The target is a gas vesicle protein from Bacillales.

Target sequence: MFNEVLNDLITHNIQVATDTTLVEGLLVKSQSGLIEIVETITGYENQTRLVIIPIVSINFVRVEA

Starting binder sequence: GKVSAEAEWKKGRLILTIRYDDDPDNVEKFIIRLKEGGRFSFTYYNKYLKKNVREEIELKKISENKYKSTLRIFIDGKENTFVFEEEEQD

Predicted starting complex, target first:
Amino acid sequence: MFNEVLNDLITHNIQVATDTTLVEGLLVKSQSGLIEIVETITGYENQTRLVIIPIVSINFVRVEA
Amino acid sequence: GKVSAEAEWKKGRLILTIRYDDDPDNVEKFIIRLKEGGRFSFTYYNKYLKKNVREEIELKKISENKYKSTLRIFIDGKENTFVFEEEEQD
């Protein structure tokens, strides 16, 4: 299942694409049909934000080994 | 450097694996939710190549158990194109 792959990616830096967004960051949580990603704001490396994405909205996930 | 790619369809997902010959440990995976079709495009900075890379993925359902995927990878304006036809395994 796609959800099982997301669980295995917790603590990895990933890129997640929906129809409207591309978010890159650290996957910190995957449960209840949602993922939570800590995104570093471009140009402000000391600042992060939490991005919450519904799993059903995800078109693909990109992972670097 | 040379770019290579491979594809696998397993358990309702398509996995594309991309390798770069200038760093054999540089492996990228795309894990794609299967749909009737779709076209995805994005640009990112590849830290191993130290370059912006544009990737385009087109997905087309051929039959209930078979998909065609096209992966285009643009590095320094040079296109590397891969076409896969995959059937569901297991």

Nothing here is measured in the laboratory: all structures and effects on binding are a model's predictions.

## Step 1: Tyr44

Problem. Is the binder with Tyr44 to Arg predicted to outperform the starting design, the first template, at binding?

Solution. Yes, it outperforms and becomes the template. On the binder's fourth strand, Tyr44 lies against the target's Arg62 and hydrogen-bonds to it. Arginine keeps the contact, loses the bond and brings two positive charges together, so the contacts do not explain the gain.

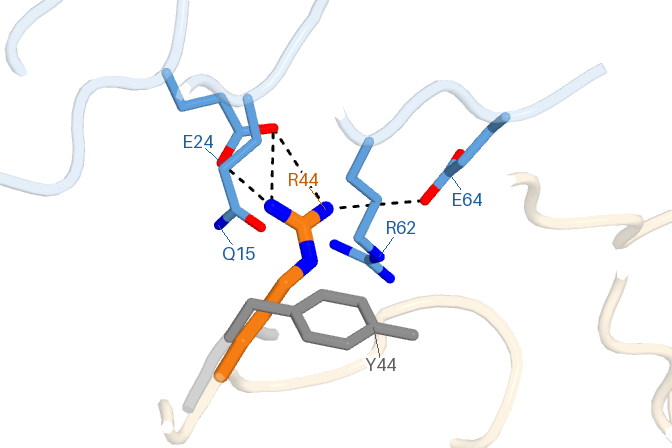
Tyr44 to Arg, with the old side chain gray, the new one orange, and target residues Gln15, Glu24, Arg62 and Glu64 blue. The close-ups each come from a single predicted structure, whose polar contacts are dashed; only those that persist from model to model count as bonds in the text.

## Step 2: Glu28 and Ile31

Problem. Do Glu28 to Arg and Ile31 to Leu give the target a stronger partner than the template?

Solution. No, a far weaker one is predicted, with no reliable placement on the target. On the template's third strand, Glu28 forms a salt bridge with target Arg62, and Ile31 rests against target Phe2 and Val5. Charge repulsion or leucine's different branching could be responsible.

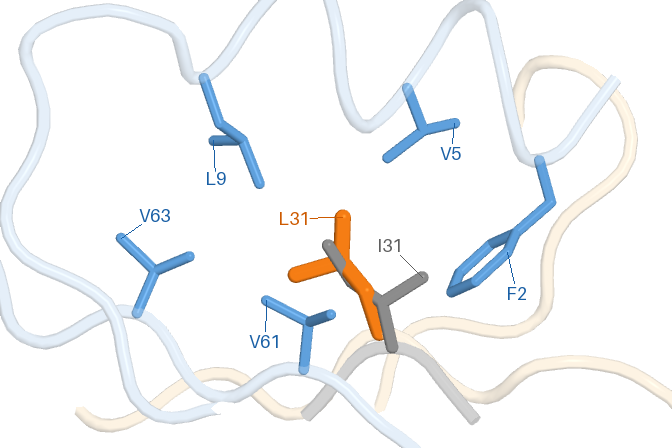
Ile31 to Leu beside target Phe2, Val5 and Val61.

## Step 3: Lys29 and Lys35

Problem. Is the variant with Lys29 to Ala and Lys35 to Glu predicted to bind more strongly?

Solution. No, it appears to bind far more weakly, and its position is uncertain. The template's Lys29 bonds to target Val63 through the backbone, as alanine also could. Its loop residue Lys35 pairs with target Asp19, which glutamate might repel, but neither change is tested alone.

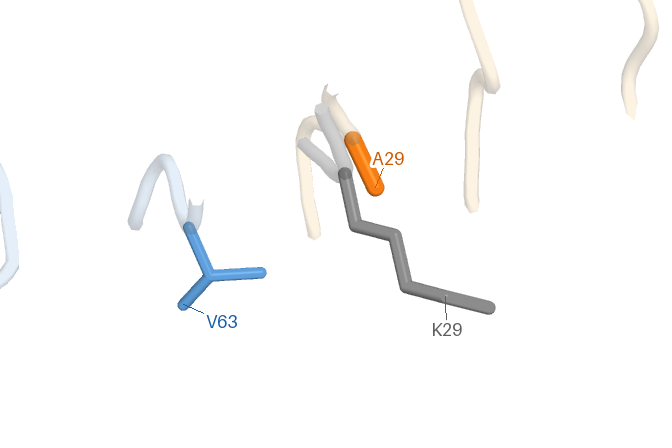
Lys29 to Ala beside target Val63.

## Step 4: Gly12 and Ile31

Problem. Do Gly12 to Ala and Ile31 to Arg strengthen binding?

Solution. No, predicted binding gets much weaker, and no dependable complex emerges. Arginine would bring a charge to the nonpolar patch formed by target Phe2 and Val5, a plausible cost. The binder's Gly12 makes no lasting target contact, though replacing it could strain its loop.

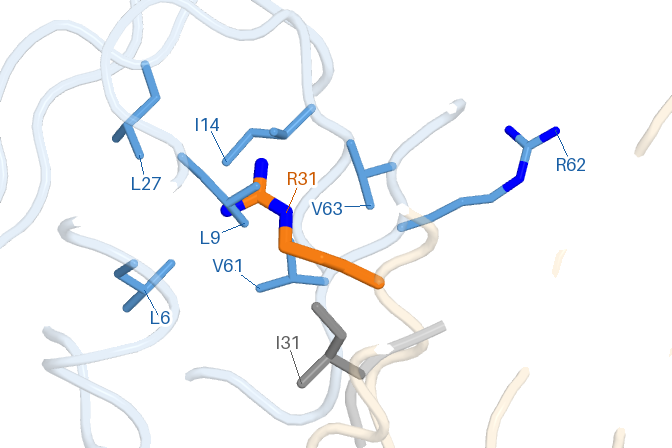
Ile31 to Arg, laid onto the template's pose, with target Leu9, Val61 and Val63 among the residues drawn.

## Step 5: Ile32 and Phe42

Problem. Give a verdict on Ile32 to Leu with Phe42 to Met: tighter, looser or the same binding?

Solution. Looser, by prediction. Binder position 32 still touches target Phe60. On the fourth strand, Met42 keeps the ring's contacts with target Leu22 and Phe60 and adds Gln15 and Arg62. These wider contacts leave the loss unexplained.

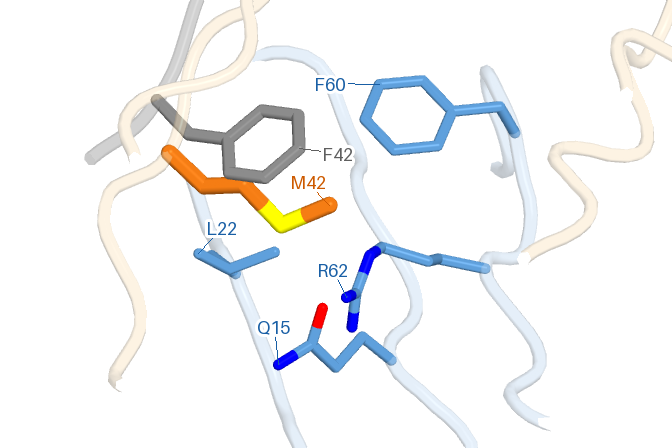
Phe42 to Met among target Gln15, Leu22, Phe60 and Arg62.

## Step 6: Lys11 and Arg13

Problem. Determine whether binding rises after Lys11 to Met and Arg13 to Tyr.

Solution. Yes, predicted binding rises sharply, and both changes enter the template. The binder's loop residue Lys11 only grazes target Met1, whereas methionine settles against it. On the second strand, Arg13 reaches target Val5 alone, while tyrosine covers Met1, Phe2 and Val5. Uncharged side chains probably suit this greasy end of the target better, though their separate shares are unknown.

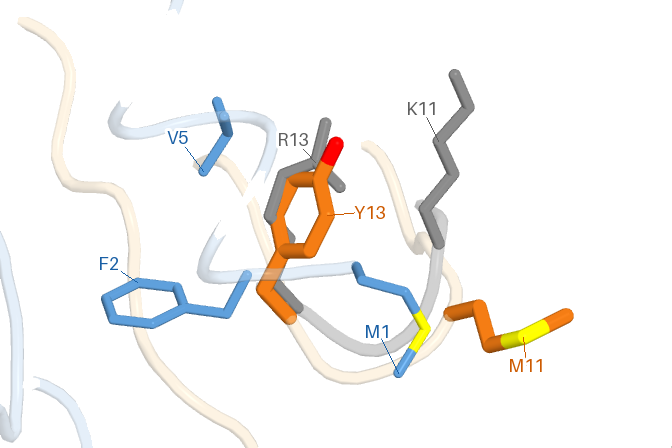
Arg13 to Tyr and Lys11 to Met beside target Met1, Phe2 and Val5.

## Step 7: Met11 and Arg33

Problem. Does the variant with Met11 to Ile and Arg33 to Trp outperform the new template?

Solution. No, it is predicted to underperform. Isoleucine scarcely reaches target Met1. On the binder's third strand, tryptophan still meets target Phe2 and Val56 but lacks arginine's hydrogen bonds to the backbone of Val56 and Ile58. Either loss could matter.

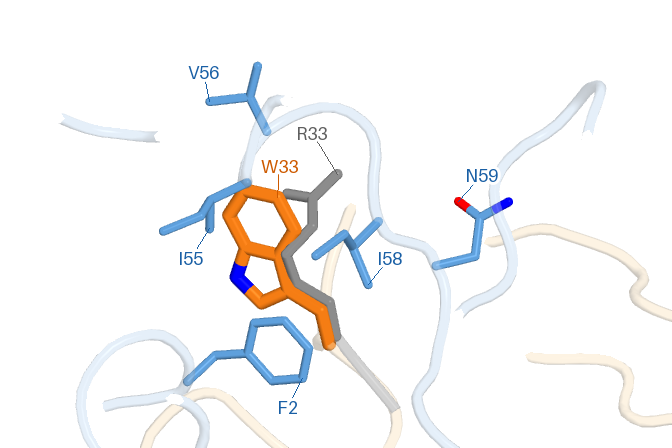
Arg33 to Trp near target Phe2, Val56, Ile58 and Asn59.

## Step 8: Phe30

Problem. Does Phe30 to Tyr give the target a stronger partner?

Solution. No, a far weaker one in the model. Both rings extend from the binder's third strand to lie against target Phe60 and Arg62. Nearby, binder Glu28 and Phe42 lose their packing against that arginine, and Phe42 also leaves target Gln15. The added hydroxyl may unsettle a snug cluster or be costly to bury.

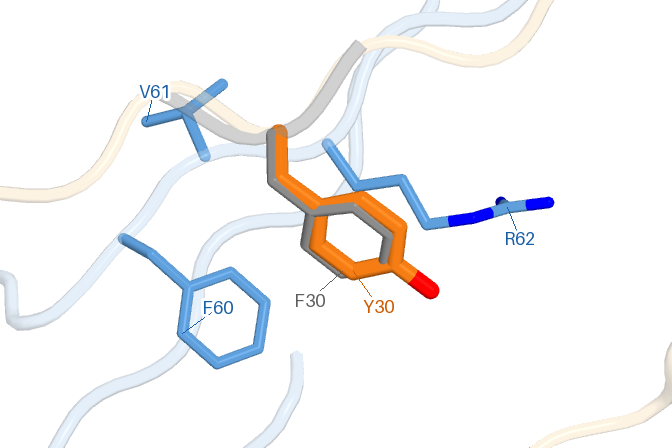
Phe30 to Tyr beside target Phe60, Val61 and Arg62.

## Step 9: Phe30 and Arg44

Problem. Is the variant with Phe30 to Arg and Arg44 to Tyr predicted to bind more strongly?

Solution. No, it appears to bind much more weakly. Binder Arg30 loses target Phe60 and sets a positive charge beside Arg62. Restoring Tyr44 removes this template's salt bridge to target Glu64, and binder Val27 loses its backbone bond to target Ala65. Both changes plausibly contribute.

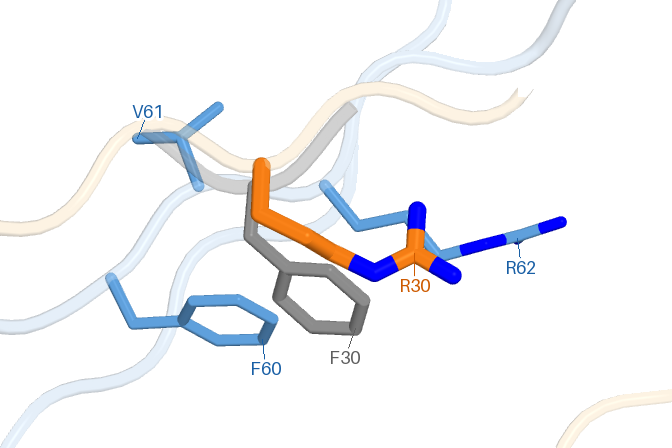
Phe30 to Arg beside target Phe60, Val61 and Arg62.

## Step 10: Lys35 and Phe40

Problem. Do Lys35 to Thr and Phe40 to Tyr strengthen binding?

Solution. Yes, they strengthen predicted binding, and both join the template. Threonine gives up lysine's hydrogen bond to target Asn59, while Tyr40, on the binder's fourth strand, keeps the ring against target Asn59 and Phe60. Binder Arg44 trades packing against target Arg62 for a salt bridge with Glu24. That may help, but contacts at the changed positions offer no clear explanation.

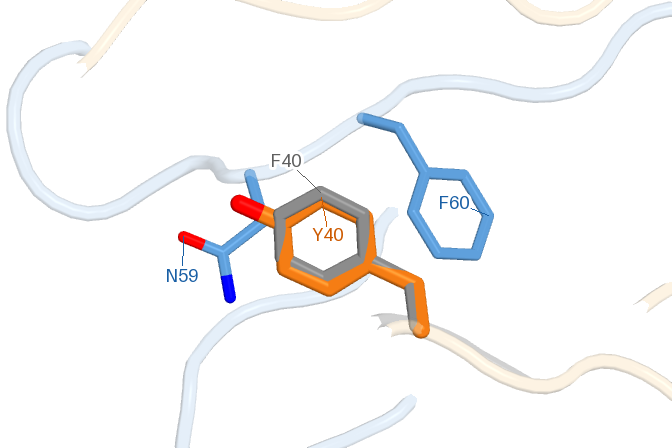
Phe40 to Tyr beside target Asn59 and Phe60.

## Step 11: Met11

Problem. Give a verdict on Met11 to Glu: tighter, looser or the same?

Solution. Looser, as computed. Glutamate has no stable hold on target Met1, and binder Tyr13 loses touch with target Val5. This single change suggests that methionine's nonpolar contact is useful in itself.

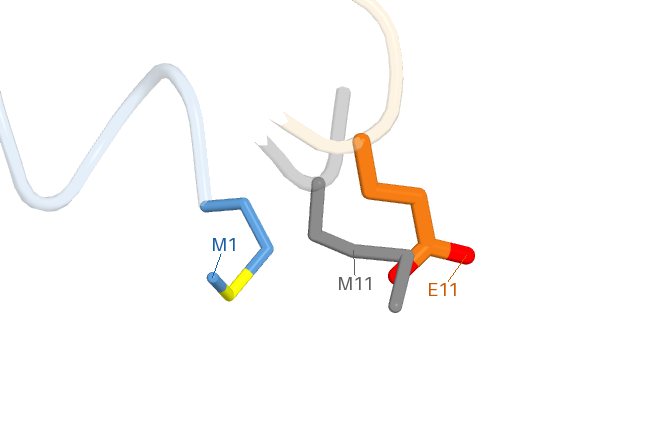
Met11 to Glu near target Met1.

## Step 12: Met11 and Phe30

Problem. Determine whether binding rises after Met11 to Glu with Phe30 to Asp.

Solution. No, modelled binding falls steeply. Binder Glu11 only brushes target Met1. Aspartate gains a salt bridge with target Arg62 but forfeits the ring's packing against Phe60 and Arg62. The fall exceeds that from Glu11 alone, suggesting that a charge pair cannot replace the ring.

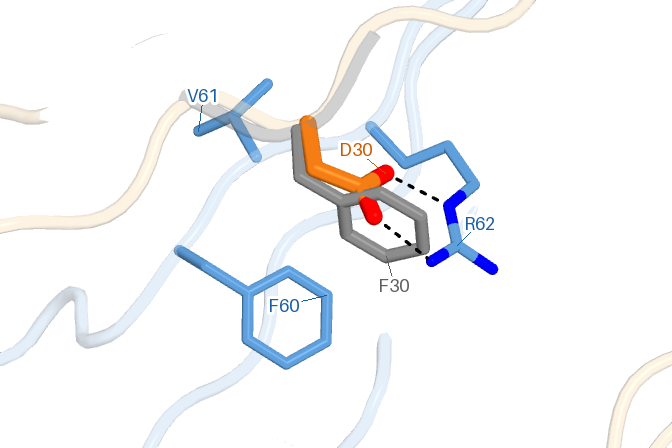
Phe30 to Asp beside target Phe60, Val61 and Arg62.

## Step 13: Glu28 and Phe30

Problem. Does the variant with Glu28 to Ala and Phe30 to Tyr outperform the template?

Solution. No, it is predicted to underperform badly. Alanine loses the salt bridge to target Arg62, although binder Glu55 forms one and Tyr30 adds a hydrogen bond to the same arginine. Given step 8, tyrosine is a likely cause, while alanine's share is unclear.

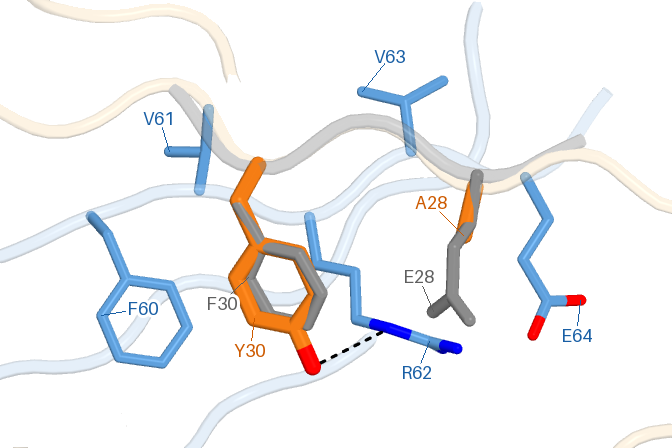
Phe30 to Tyr and Glu28 to Ala along target Phe60 through Glu64.

## Step 14: Val27 and Phe42

Problem. Do Val27 to Ile and Phe42 to Leu give the target a stronger partner?

Solution. No, an equivalent one is predicted, so the template stays. On the third strand, isoleucine keeps valine's backbone bond and packing with target Ala65. Leucine retains target Leu22, Phe60 and Arg62, while the contact with target Gln15 passes to binder Arg44. Position 42 apparently need not be aromatic.

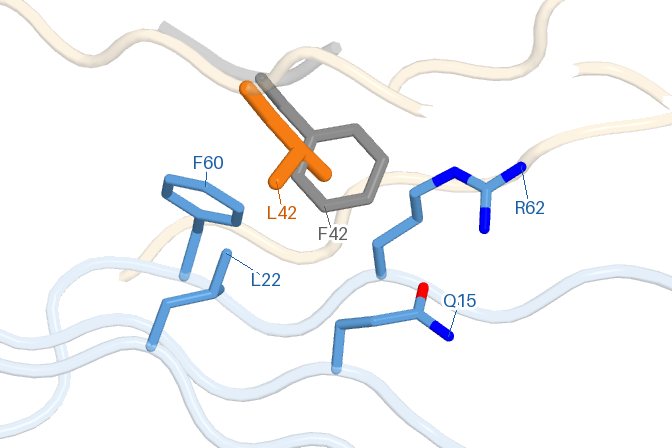
Phe42 to Leu among target Gln15, Leu22, Phe60 and Arg62.

## Step 15: Arg33 and Phe42

Problem. Is the variant with Arg33 to Thr and Phe42 to Ala predicted to bind more strongly?

Solution. No, it appears far weaker. Threonine still hydrogen-bonds to the target's backbone but no longer reaches its Val56. Alanine loses all the ring's contacts, including target Leu22 and Phe60. Shortening both side chains probably leaves gaps in the interface.

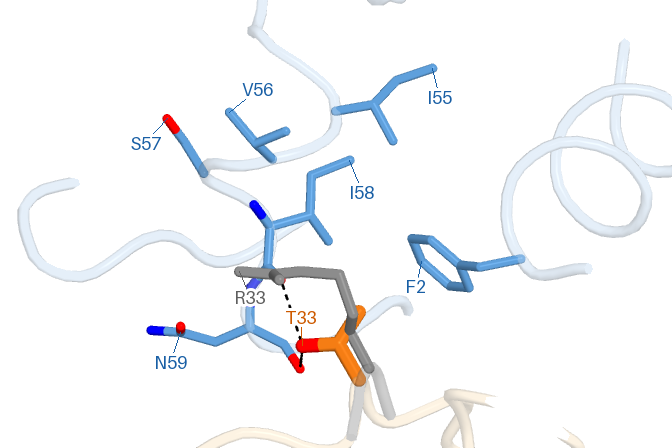
Arg33 to Thr near target Phe2, Val56, Ile58 and Asn59.

## Step 16: Glu28 and Ile31

Problem. Do Glu28 to Met and Ile31 to Met strengthen binding?

Solution. No, predicted binding gets weaker. Binder Met28 touches target Arg62 and Glu64, but the salt bridge passes to binder Glu55. Binder Met31 keeps target Val5 and exchanges packing against Phe2 for Val61. Either shift could account for the decline.

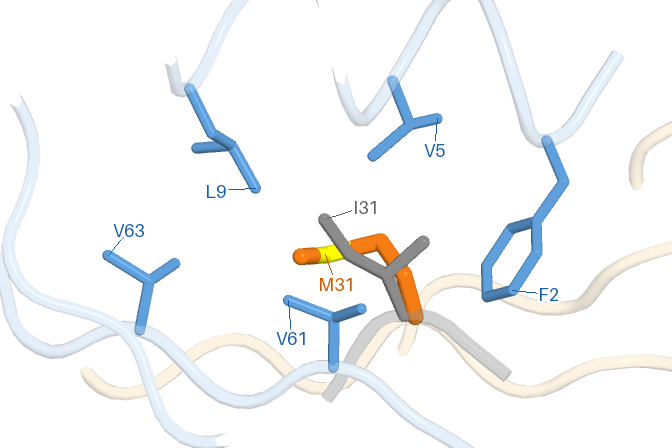
Ile31 to Met beside target Phe2, Val5 and Val61.

## What the predictions favor

The best design is the template from step 10, predicted to bind far better than the start. It carries Lys11 to Met, Arg13 to Tyr, Lys35 to Thr, Phe40 to Tyr and Tyr44 to Arg.

Final binder sequence: GKVSAEAEWKMGYLILTIRYDDDPDNVEKFIIRLTEGGRYSFTRYNKYLKKNVREEIELKKISENKYKSTLRIFIDGKENTFVFEEEEQD

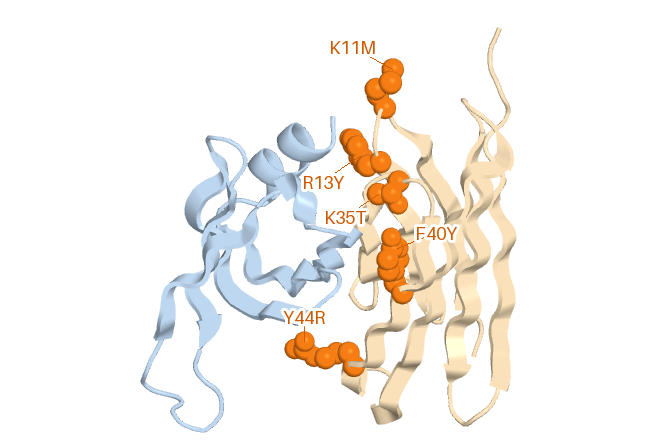
The final complex, with the target pale blue, the binder pale orange, and side chains that differ from the start as orange spheres.

The predictions favor a binder strand whose residues 27, 29, 31 and 33 pair through the backbone with target Ala65, Val63, Val61 and Asn59. Around target Phe60, they favor phenylalanine at binder position 30 and a bulky nonpolar side chain, phenylalanine or leucine, at 42, accompanied by Ile32 and Tyr40. The target's Met1, Phe2 and Val5 appear best covered by the binder's Met11, Tyr13 and Ile31.

Among polar contacts, the favored binder pairs Glu28 with target Arg62 and Arg44 with target Glu24, while its long Arg33 bonds to the target's backbone. The predictions argue against a hydroxyl or charge at binder position 30 and glutamate at 11. On the less certain evidence of paired changes, they also discourage replacing Glu28, Ile31 or Arg33, or putting alanine or methionine at 42.